The target was a tetratricopeptide repeat protein from Thiotrichales.

Target sequence: MYRDEAMEQYEKAVPLYERALGIKEKTLGKDHSDVATSLNNLAALYSSQGQYSEAVPLFERALHIVENRLGKDHPDTKSVRANHEALLEKMKQAQR

Starting minibinder sequence: MSEVERLLRAYYTKLREAKTVEEAKSTFEYYFEILEKRGLEKEAVKALDRAEEKIAYLLERQQ

Backbone model:
Amino acid sequence: MYRDEAMEQYEKAVPLYERALGIKEKTLGKDHSDVATSLNNLAALYSSQGQYSEAVPLFERALHIVENRLGKDHPDTKSVRANHEALLEKMKQAQR
Amino acid sequence: MSEVERLLRAYYTKLREAKTVEEAKSTFEYYFEILEKRGLEKEAVKALDRAEEKIAYLLERQQ
């Protein structure tokens, strides 16, 4: 089955986002809030491609960082948590 | 204006003109290597953030 053109562009974007994550981890530290932003973005990219198993650990790590840095009630923490919950719902629906 | 400012302006111009993810990636890779070799780490991270923003824009436009 052919993948559509949008899916191909998501696949082409992944290497840049992976490089971005690696660079930020090295320059800023693995627990830096900017690393959490990159984790969240990469996870969303995997989720858009239907690669849910790759996205789950990235969202979980991003959530861990923002909860520790900002607290559970911070808007950025709530945003990452919502993204993680949306992914889990998509995974449940896809299992049908 | 400084040589660094000139370099970044050229990068932002080419990045703005990119119409595909591949063009944006190629533009970023070219300028990032220059920035890294010159020890301009803060500028290199900023260039990376701008490339991520541009690629997100291109992906949204396709949907």

All structures and outcomes here were computed, with a model's score for the interface, rather than an experiment, deciding each comparison.

## Trial 1

With phenylalanine in place of the binder's Tyr31, valine in place of Ala47 and glutamate in place of Leu59, predicted affinity fell. The model could not place the variant reliably. Only Leu59, in helix 3, had made steady contacts, against target Gln9 and Tyr10, so a charge there was the likeliest cause.

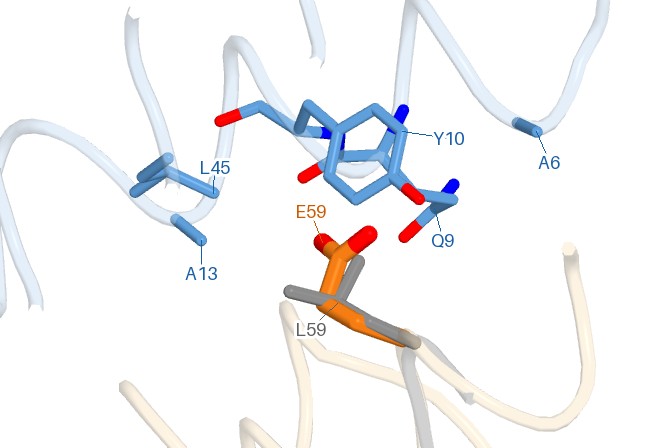
Glutamate (orange, new) in place of Leu59 (gray, old), overlaid on the earlier pose near target Gln9 and Tyr10 (blue). Only one of the repeated predictions is pictured each time, with dashes for its possible hydrogen bonds; some don't hold up in repeat predictions, and the text doesn't count them.

## Trial 2

Glutamate in place of Phe32, tyrosine in place of Glu52 and methionine in place of Leu59 decreased predicted affinity sharply, leaving no dependable pose. Glu52, in helix 3, had formed a salt bridge with target Lys24 and a backbone hydrogen bond with Tyr17. Neutral tyrosine could not supply that bridge, which may explain part of the loss.

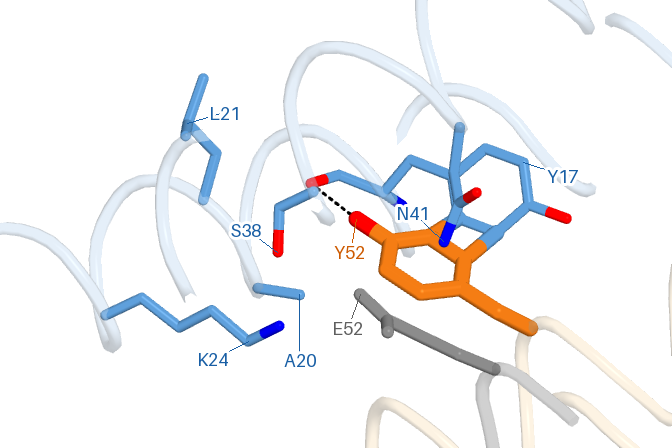
Tyrosine in place of Glu52, with target Tyr17, Ala20 and Lys24.

## Trial 3

A variant with aspartate in place of Glu22 and glutamate in place of both Leu48 and Asp49 was inferior by the score. Its position on the target was uncertain. Leu48, in helix 3, had rested against target Ala20 and Ile23, a nonpolar patch probably ill suited to a carboxylate.

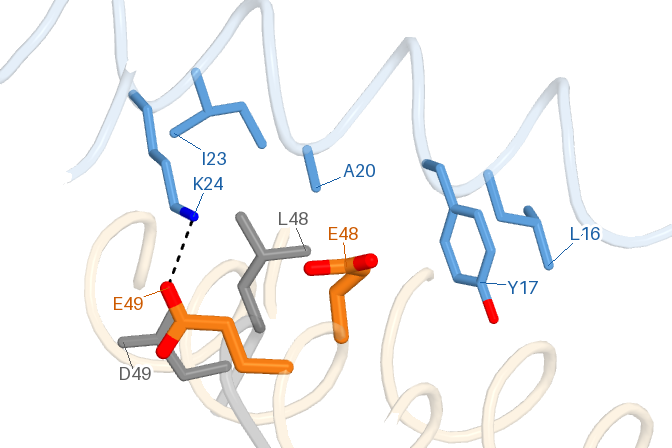
Glutamate in place of Leu48 and Asp49, with target Ala20, Ile23 and Lys24.

## Trial 4

Aspartate in place of Glu22, with tyrosine in place of both Lys25 and Leu59, made binding less likely by the model. The binder shifted. Asp22 paired with target Lys12 and Tyr25 met Ala13, but binder Val21 lost its packing on both. Tyr59 gave up target Gln9 and Tyr10 and only grazed Ser48. The larger rings may have disturbed the fit.

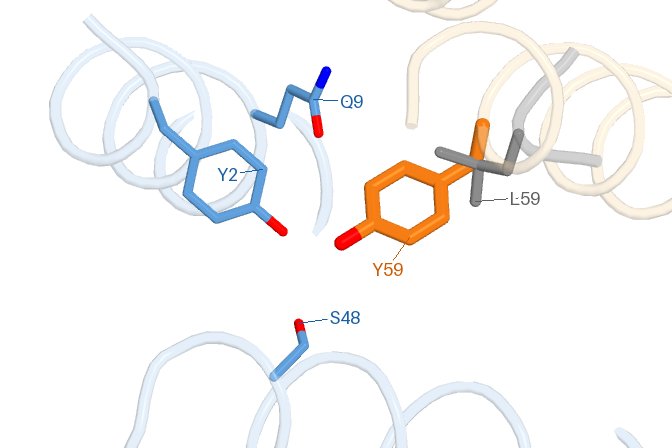
Tyrosine in place of Leu59, with the old binder overlaid on the new pose near target Gln9 and Ser48.

## Trial 5

With methionine in place of Ala56 and leucine in place of Gln62, predicted affinity rose. Both lay in helix 3. Met56 packed against target Tyr17, which alanine had scarcely reached, and Asn41. Leu62 kept the contact with target Gln9 and added Ala6, while binder Glu52 gained a hydrogen bond to target Asn41. Added packing from either mutation could have helped, and both were carried forward.

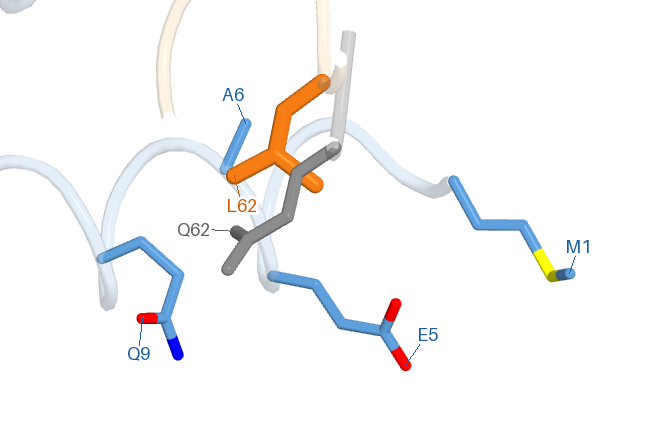
Leucine in place of Gln62, with target Ala6 and Gln9.

## Trial 6

Valine in place of Lys25, tryptophan in place of Asp49 and phenylalanine in place of Leu59 were far inferior by the score to the best design so far. No reliable complex emerged. Removing the charge that paired Asp49 with target Lys24, or crowding Leu59's site beside target Gln9 and Tyr10, could have contributed.

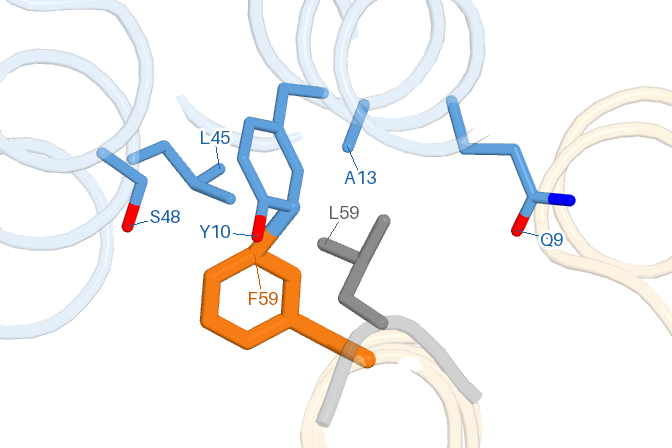
Phenylalanine in place of Leu59, with target Gln9 and Tyr10.

## Trial 7

Given methionine in place of Leu48, glutamate in place of Asp49 and asparagine in place of Glu52, the binder was much less likely to bind, by the model. Its pose was unresolved. Glu52 had linked target Tyr17, Lys24, Ser38 and Asn41, a network that shorter, uncharged asparagine probably could not span.

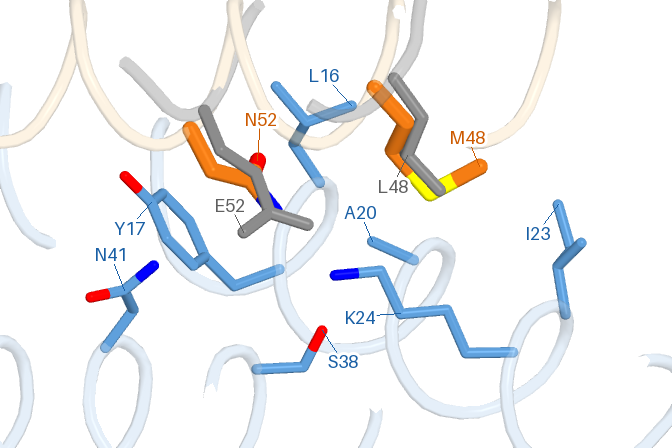
Asparagine in place of Glu52 and methionine in place of Leu48, with target Tyr17, Ala20 and Lys24.

## Trial 8

Glycine in place of Lys25, proline in place of Glu41 and methionine in place of Lys42 increased predicted affinity. In helix 2, glycine surrendered lysine's hydrogen bond to the backbone of target Lys12, but binder Phe28 gained packing on target Arg19 and Ala20, and Glu29 on target Leu16. Removing the side chain may have let the helix settle closer.

In helix 3, Met42 newly reached target Leu28, while Pro41 made no steady contact. Although Glu52 lost its salt bridge and Met56 its packing, all three mutations were kept.

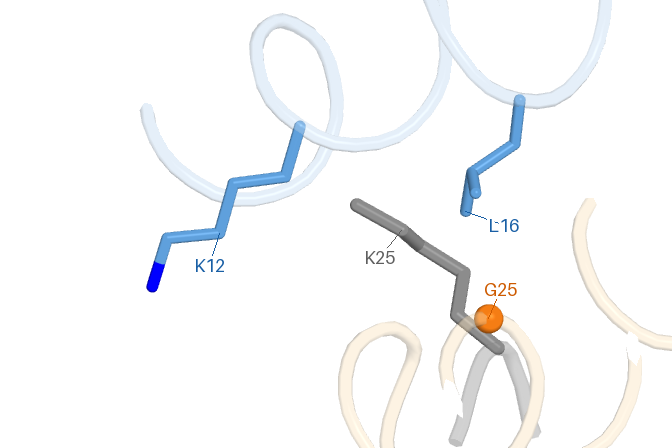
Glycine in place of Lys25, with target Lys12 and Leu16.

## Trial 9

With aspartate in place of both Val21 and Leu48, predicted affinity fell steeply, and the binder could not be placed with confidence. Val21, in helix 2, had nestled against target Gln9, Lys12 and Ala13, and Leu48 against target Ala20, Ile23 and Lys24. Stripping water from a charge at either packing site would probably be costly.

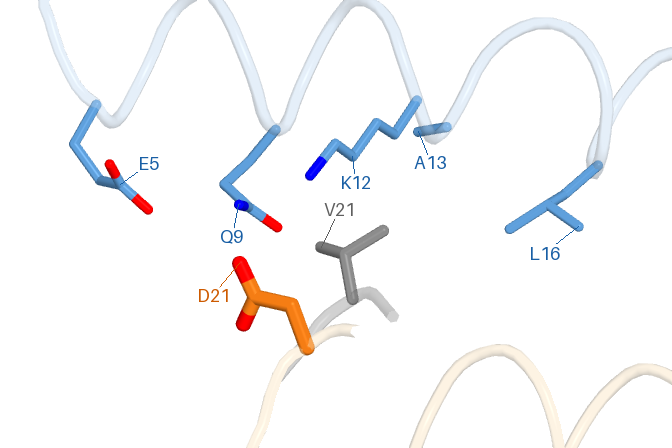
Aspartate in place of Val21, overlaid on the earlier pose near target Gln9, Lys12 and Ala13.

## Trial 10

Phenylalanine in place of Glu52, Leu62 and Gln63 greatly decreased predicted affinity. All three rings touched the target, but position 52 lost its hydrogen bonds with target Tyr17, Ser38 and Asn41, and terminal position 63 lost its bond to target Tyr10. Packing apparently could not substitute for these polar interactions.

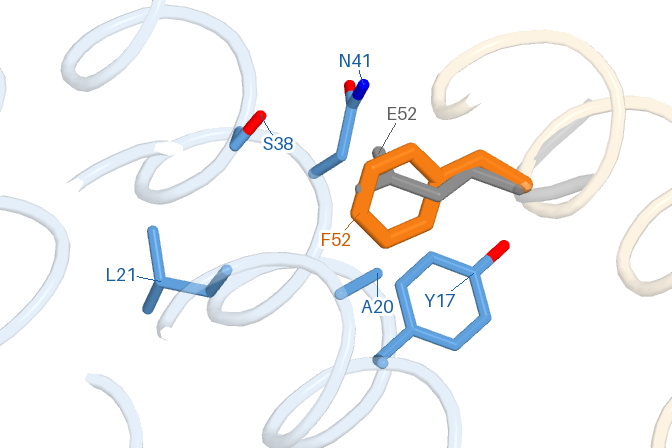
Phenylalanine in place of Glu52, with target Tyr17, Ser38 and Asn41.

## Trial 11

Glutamine in place of Glu22 and valine in place of Glu36 gave a design far inferior by the score. Gln22 still lay against target Lys12, but without the salt bridge. Val36 lost both a bridge to target Arg19 and packing on Ile23. This suggested that helix 2 benefited from acidic partners for these basic target residues.

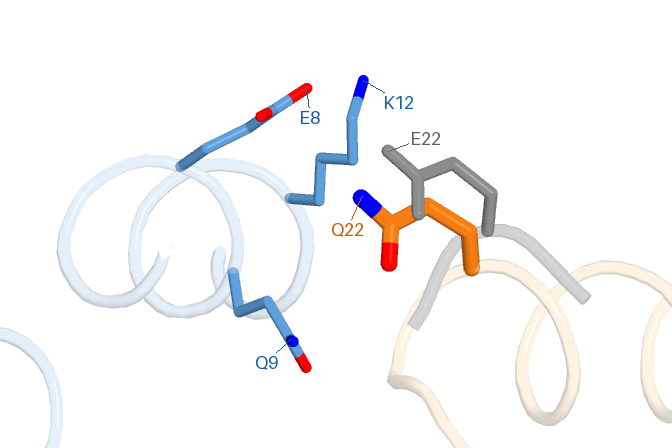
Glutamine in place of Glu22, with target Lys12.

## Trial 12

With glutamate in place of Tyr30 and tyrosine in place of Met56, predicted affinity decreased. Position 30 made no steady contact before or after, and position 56 remained marginal beside target Tyr17. The cause may have been indirect: despite new salt bridges elsewhere, binder Glu22 lost its bridge to target Lys12, and Phe28 its packing on target Arg19 and Ala20.

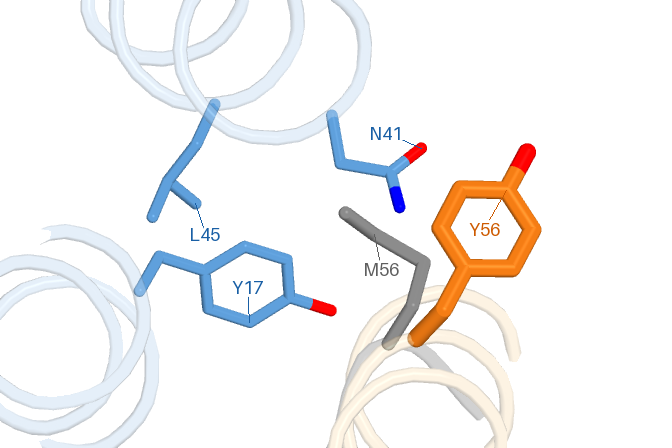
Tyrosine in place of Met56, with target Tyr17, Asn41 and Leu45.

## Trial 13

Histidine in place of Phe28, leucine in place of Glu33 and tryptophan in place of Glu36, all in helix 2, made binding much less likely by the model. Phe28 had covered target Arg19, Ala20 and Ile23, whereas the more polar histidine held no steady contact. Trp36 lost the bridge to target Arg19 and merely brushed Thr27. Either loss could have mattered, while position 33 stayed outside the interface.

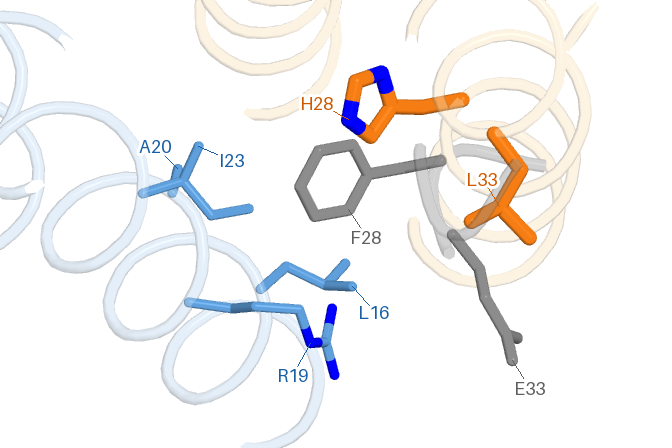
Histidine in place of Phe28 and leucine in place of Glu33, with target Arg19, Ala20 and Ile23.

## Trial 14

With lysine in place of Gly25, alanine in place of Met56 and glutamate in place of Leu59, predicted affinity fell sharply. The model found no convincing pose. The variant reversed two retained mutations and again put a charge where leucine had packed on target Gln9 and Tyr10, effects that could not be separated.

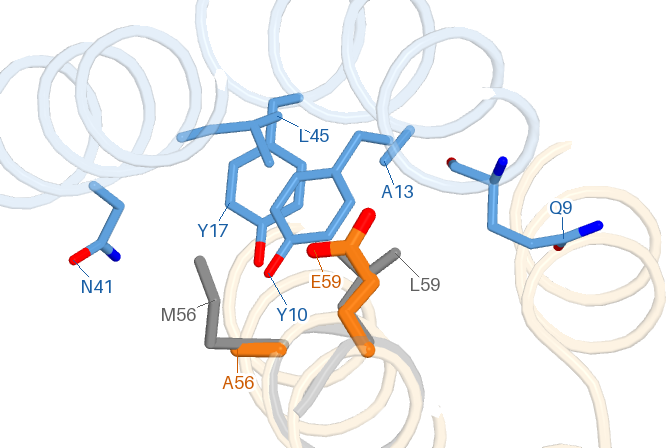
Glutamate in place of Leu59 and alanine in place of Met56, overlaid on the earlier pose near target Gln9, Tyr10 and Tyr17.

## Trial 15

Aspartate in place of Phe32, alanine in place of Leu48 and threonine in place of Asp49 increased predicted affinity greatly. Position 32, in helix 2, traded packing on target Ile23 for a salt bridge with Arg19, which also gained binder Glu29 as a partner while losing Glu36. Ala48 retained contact only with target Ala20, and Thr49 held target Lys24 by a hydrogen bond instead of a salt bridge.

Charge pairing and reduced bulk may together have improved the fit, though an acid at position 32 had not sufficed in trial 2. All three mutations entered the best design so far.

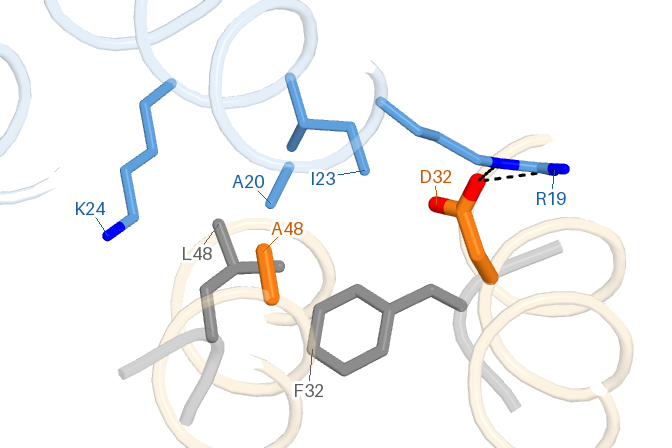
Alanine in place of Leu48 and aspartate in place of Phe32, with target Arg19, Ala20 and Ile23.

## Trial 16

Tryptophan in place of Glu29, leucine in place of Val45 and tyrosine in place of Leu59 were inferior by the score. Trp29 added packing on target Pro15 but lost the bridge to Arg19, and Leu45 kept valine's partners. Tyr59 hydrogen-bonded to target Ser48 and Gln49 but left Gln9. The gains apparently did not offset the losses, which included binder Phe28's packing on target Ala20 and Ile23.

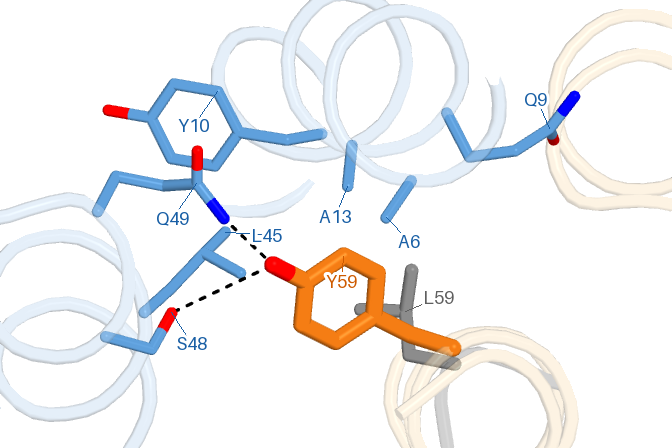
Tyrosine in place of Leu59, with target Tyr10, Ser48 and Gln49.

## Trial 17

Lysine in place of Val21, tryptophan in place of Asp32 and isoleucine in place of Glu52 left the design far less likely to bind, by the model. Its placement was unreliable. Plausible causes were a positive charge beside target Lys12 and the removal of acids paired with target Arg19 and Lys24.

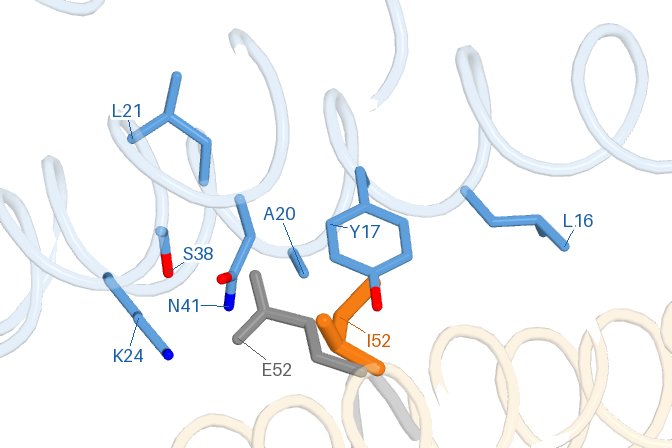
Isoleucine in place of Glu52, overlaid on the earlier pose near target Tyr17, Lys24 and Ser38.

## Trial 18

With tyrosine in place of Glu22, phenylalanine in place of Gly25 and leucine in place of Glu52, predicted affinity decreased steeply, and no trustworthy pose remained. The acids bridging to target Lys12 and Lys24 were gone, and a ring at position 25 may have crowded target Leu16.

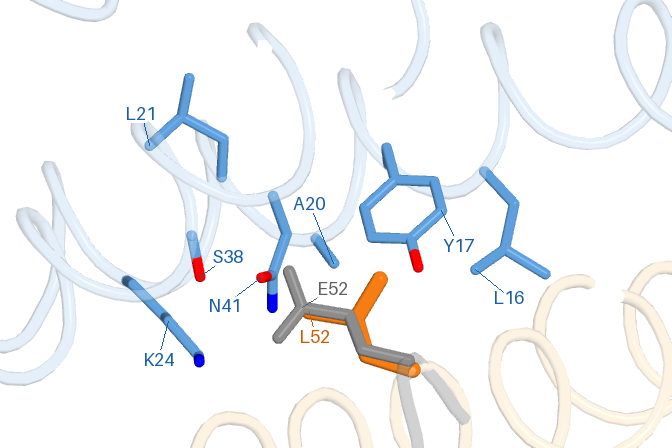
Leucine in place of Glu52, with target Tyr17, Lys24 and Ser38.

## What the predictions favored

The best design overall came from trial 15 and included the mutations of trials 5 and 8. Its predicted affinity was far above the starting design's, and its interface was modelled with confidence.

Final sequence: MSEVERLLRAYYTKLREAKTVEEAGSTFEYYDEILEKRGLPMEAVKAATRAEEKIMYLLERLQ

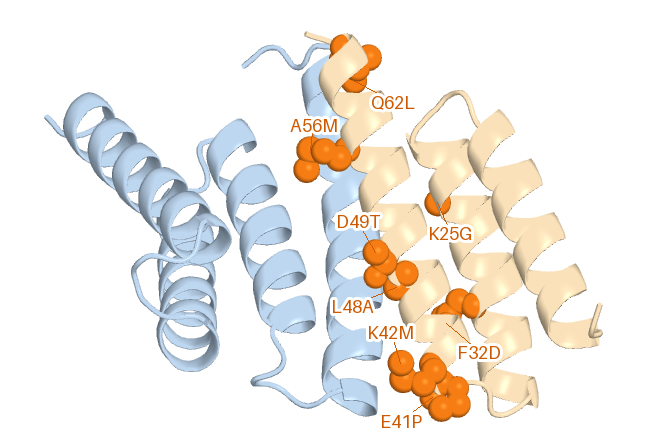
The final complex, with the target pale blue, the binder pale orange and side chains that differ from the start as orange spheres.

Because mutations always came in groups, preferences at single positions remained inferences. The predictions favored nonpolar packing from binder Val21, Leu59 and Leu62 around target Gln9, Ile55 against target Leu16 and Tyr17, Phe28 over target Ala20 and Ile23, and Pro41, Met42 and Val45 around target Thr27 and Leu28. Small residues suited binder positions 25 and 48.

They also favored acids facing the target's basic residues: Glu22 for Lys12, Glu29 and Asp32 for Arg19, and Glu52 for Lys24. Glu52 additionally hydrogen-bonded with target Tyr17 and Ser38, and every variant replacing it fared far worse. Binder Thr49 and Gln63 supplied hydrogen bonds to target Lys24 and Tyr10, respectively.

The changes to avoid, by the model, were replacing Glu52 or Leu59, placing charges at positions 21 or 48, adding bulk at position 25, and trading salt bridges for large nonpolar side chains.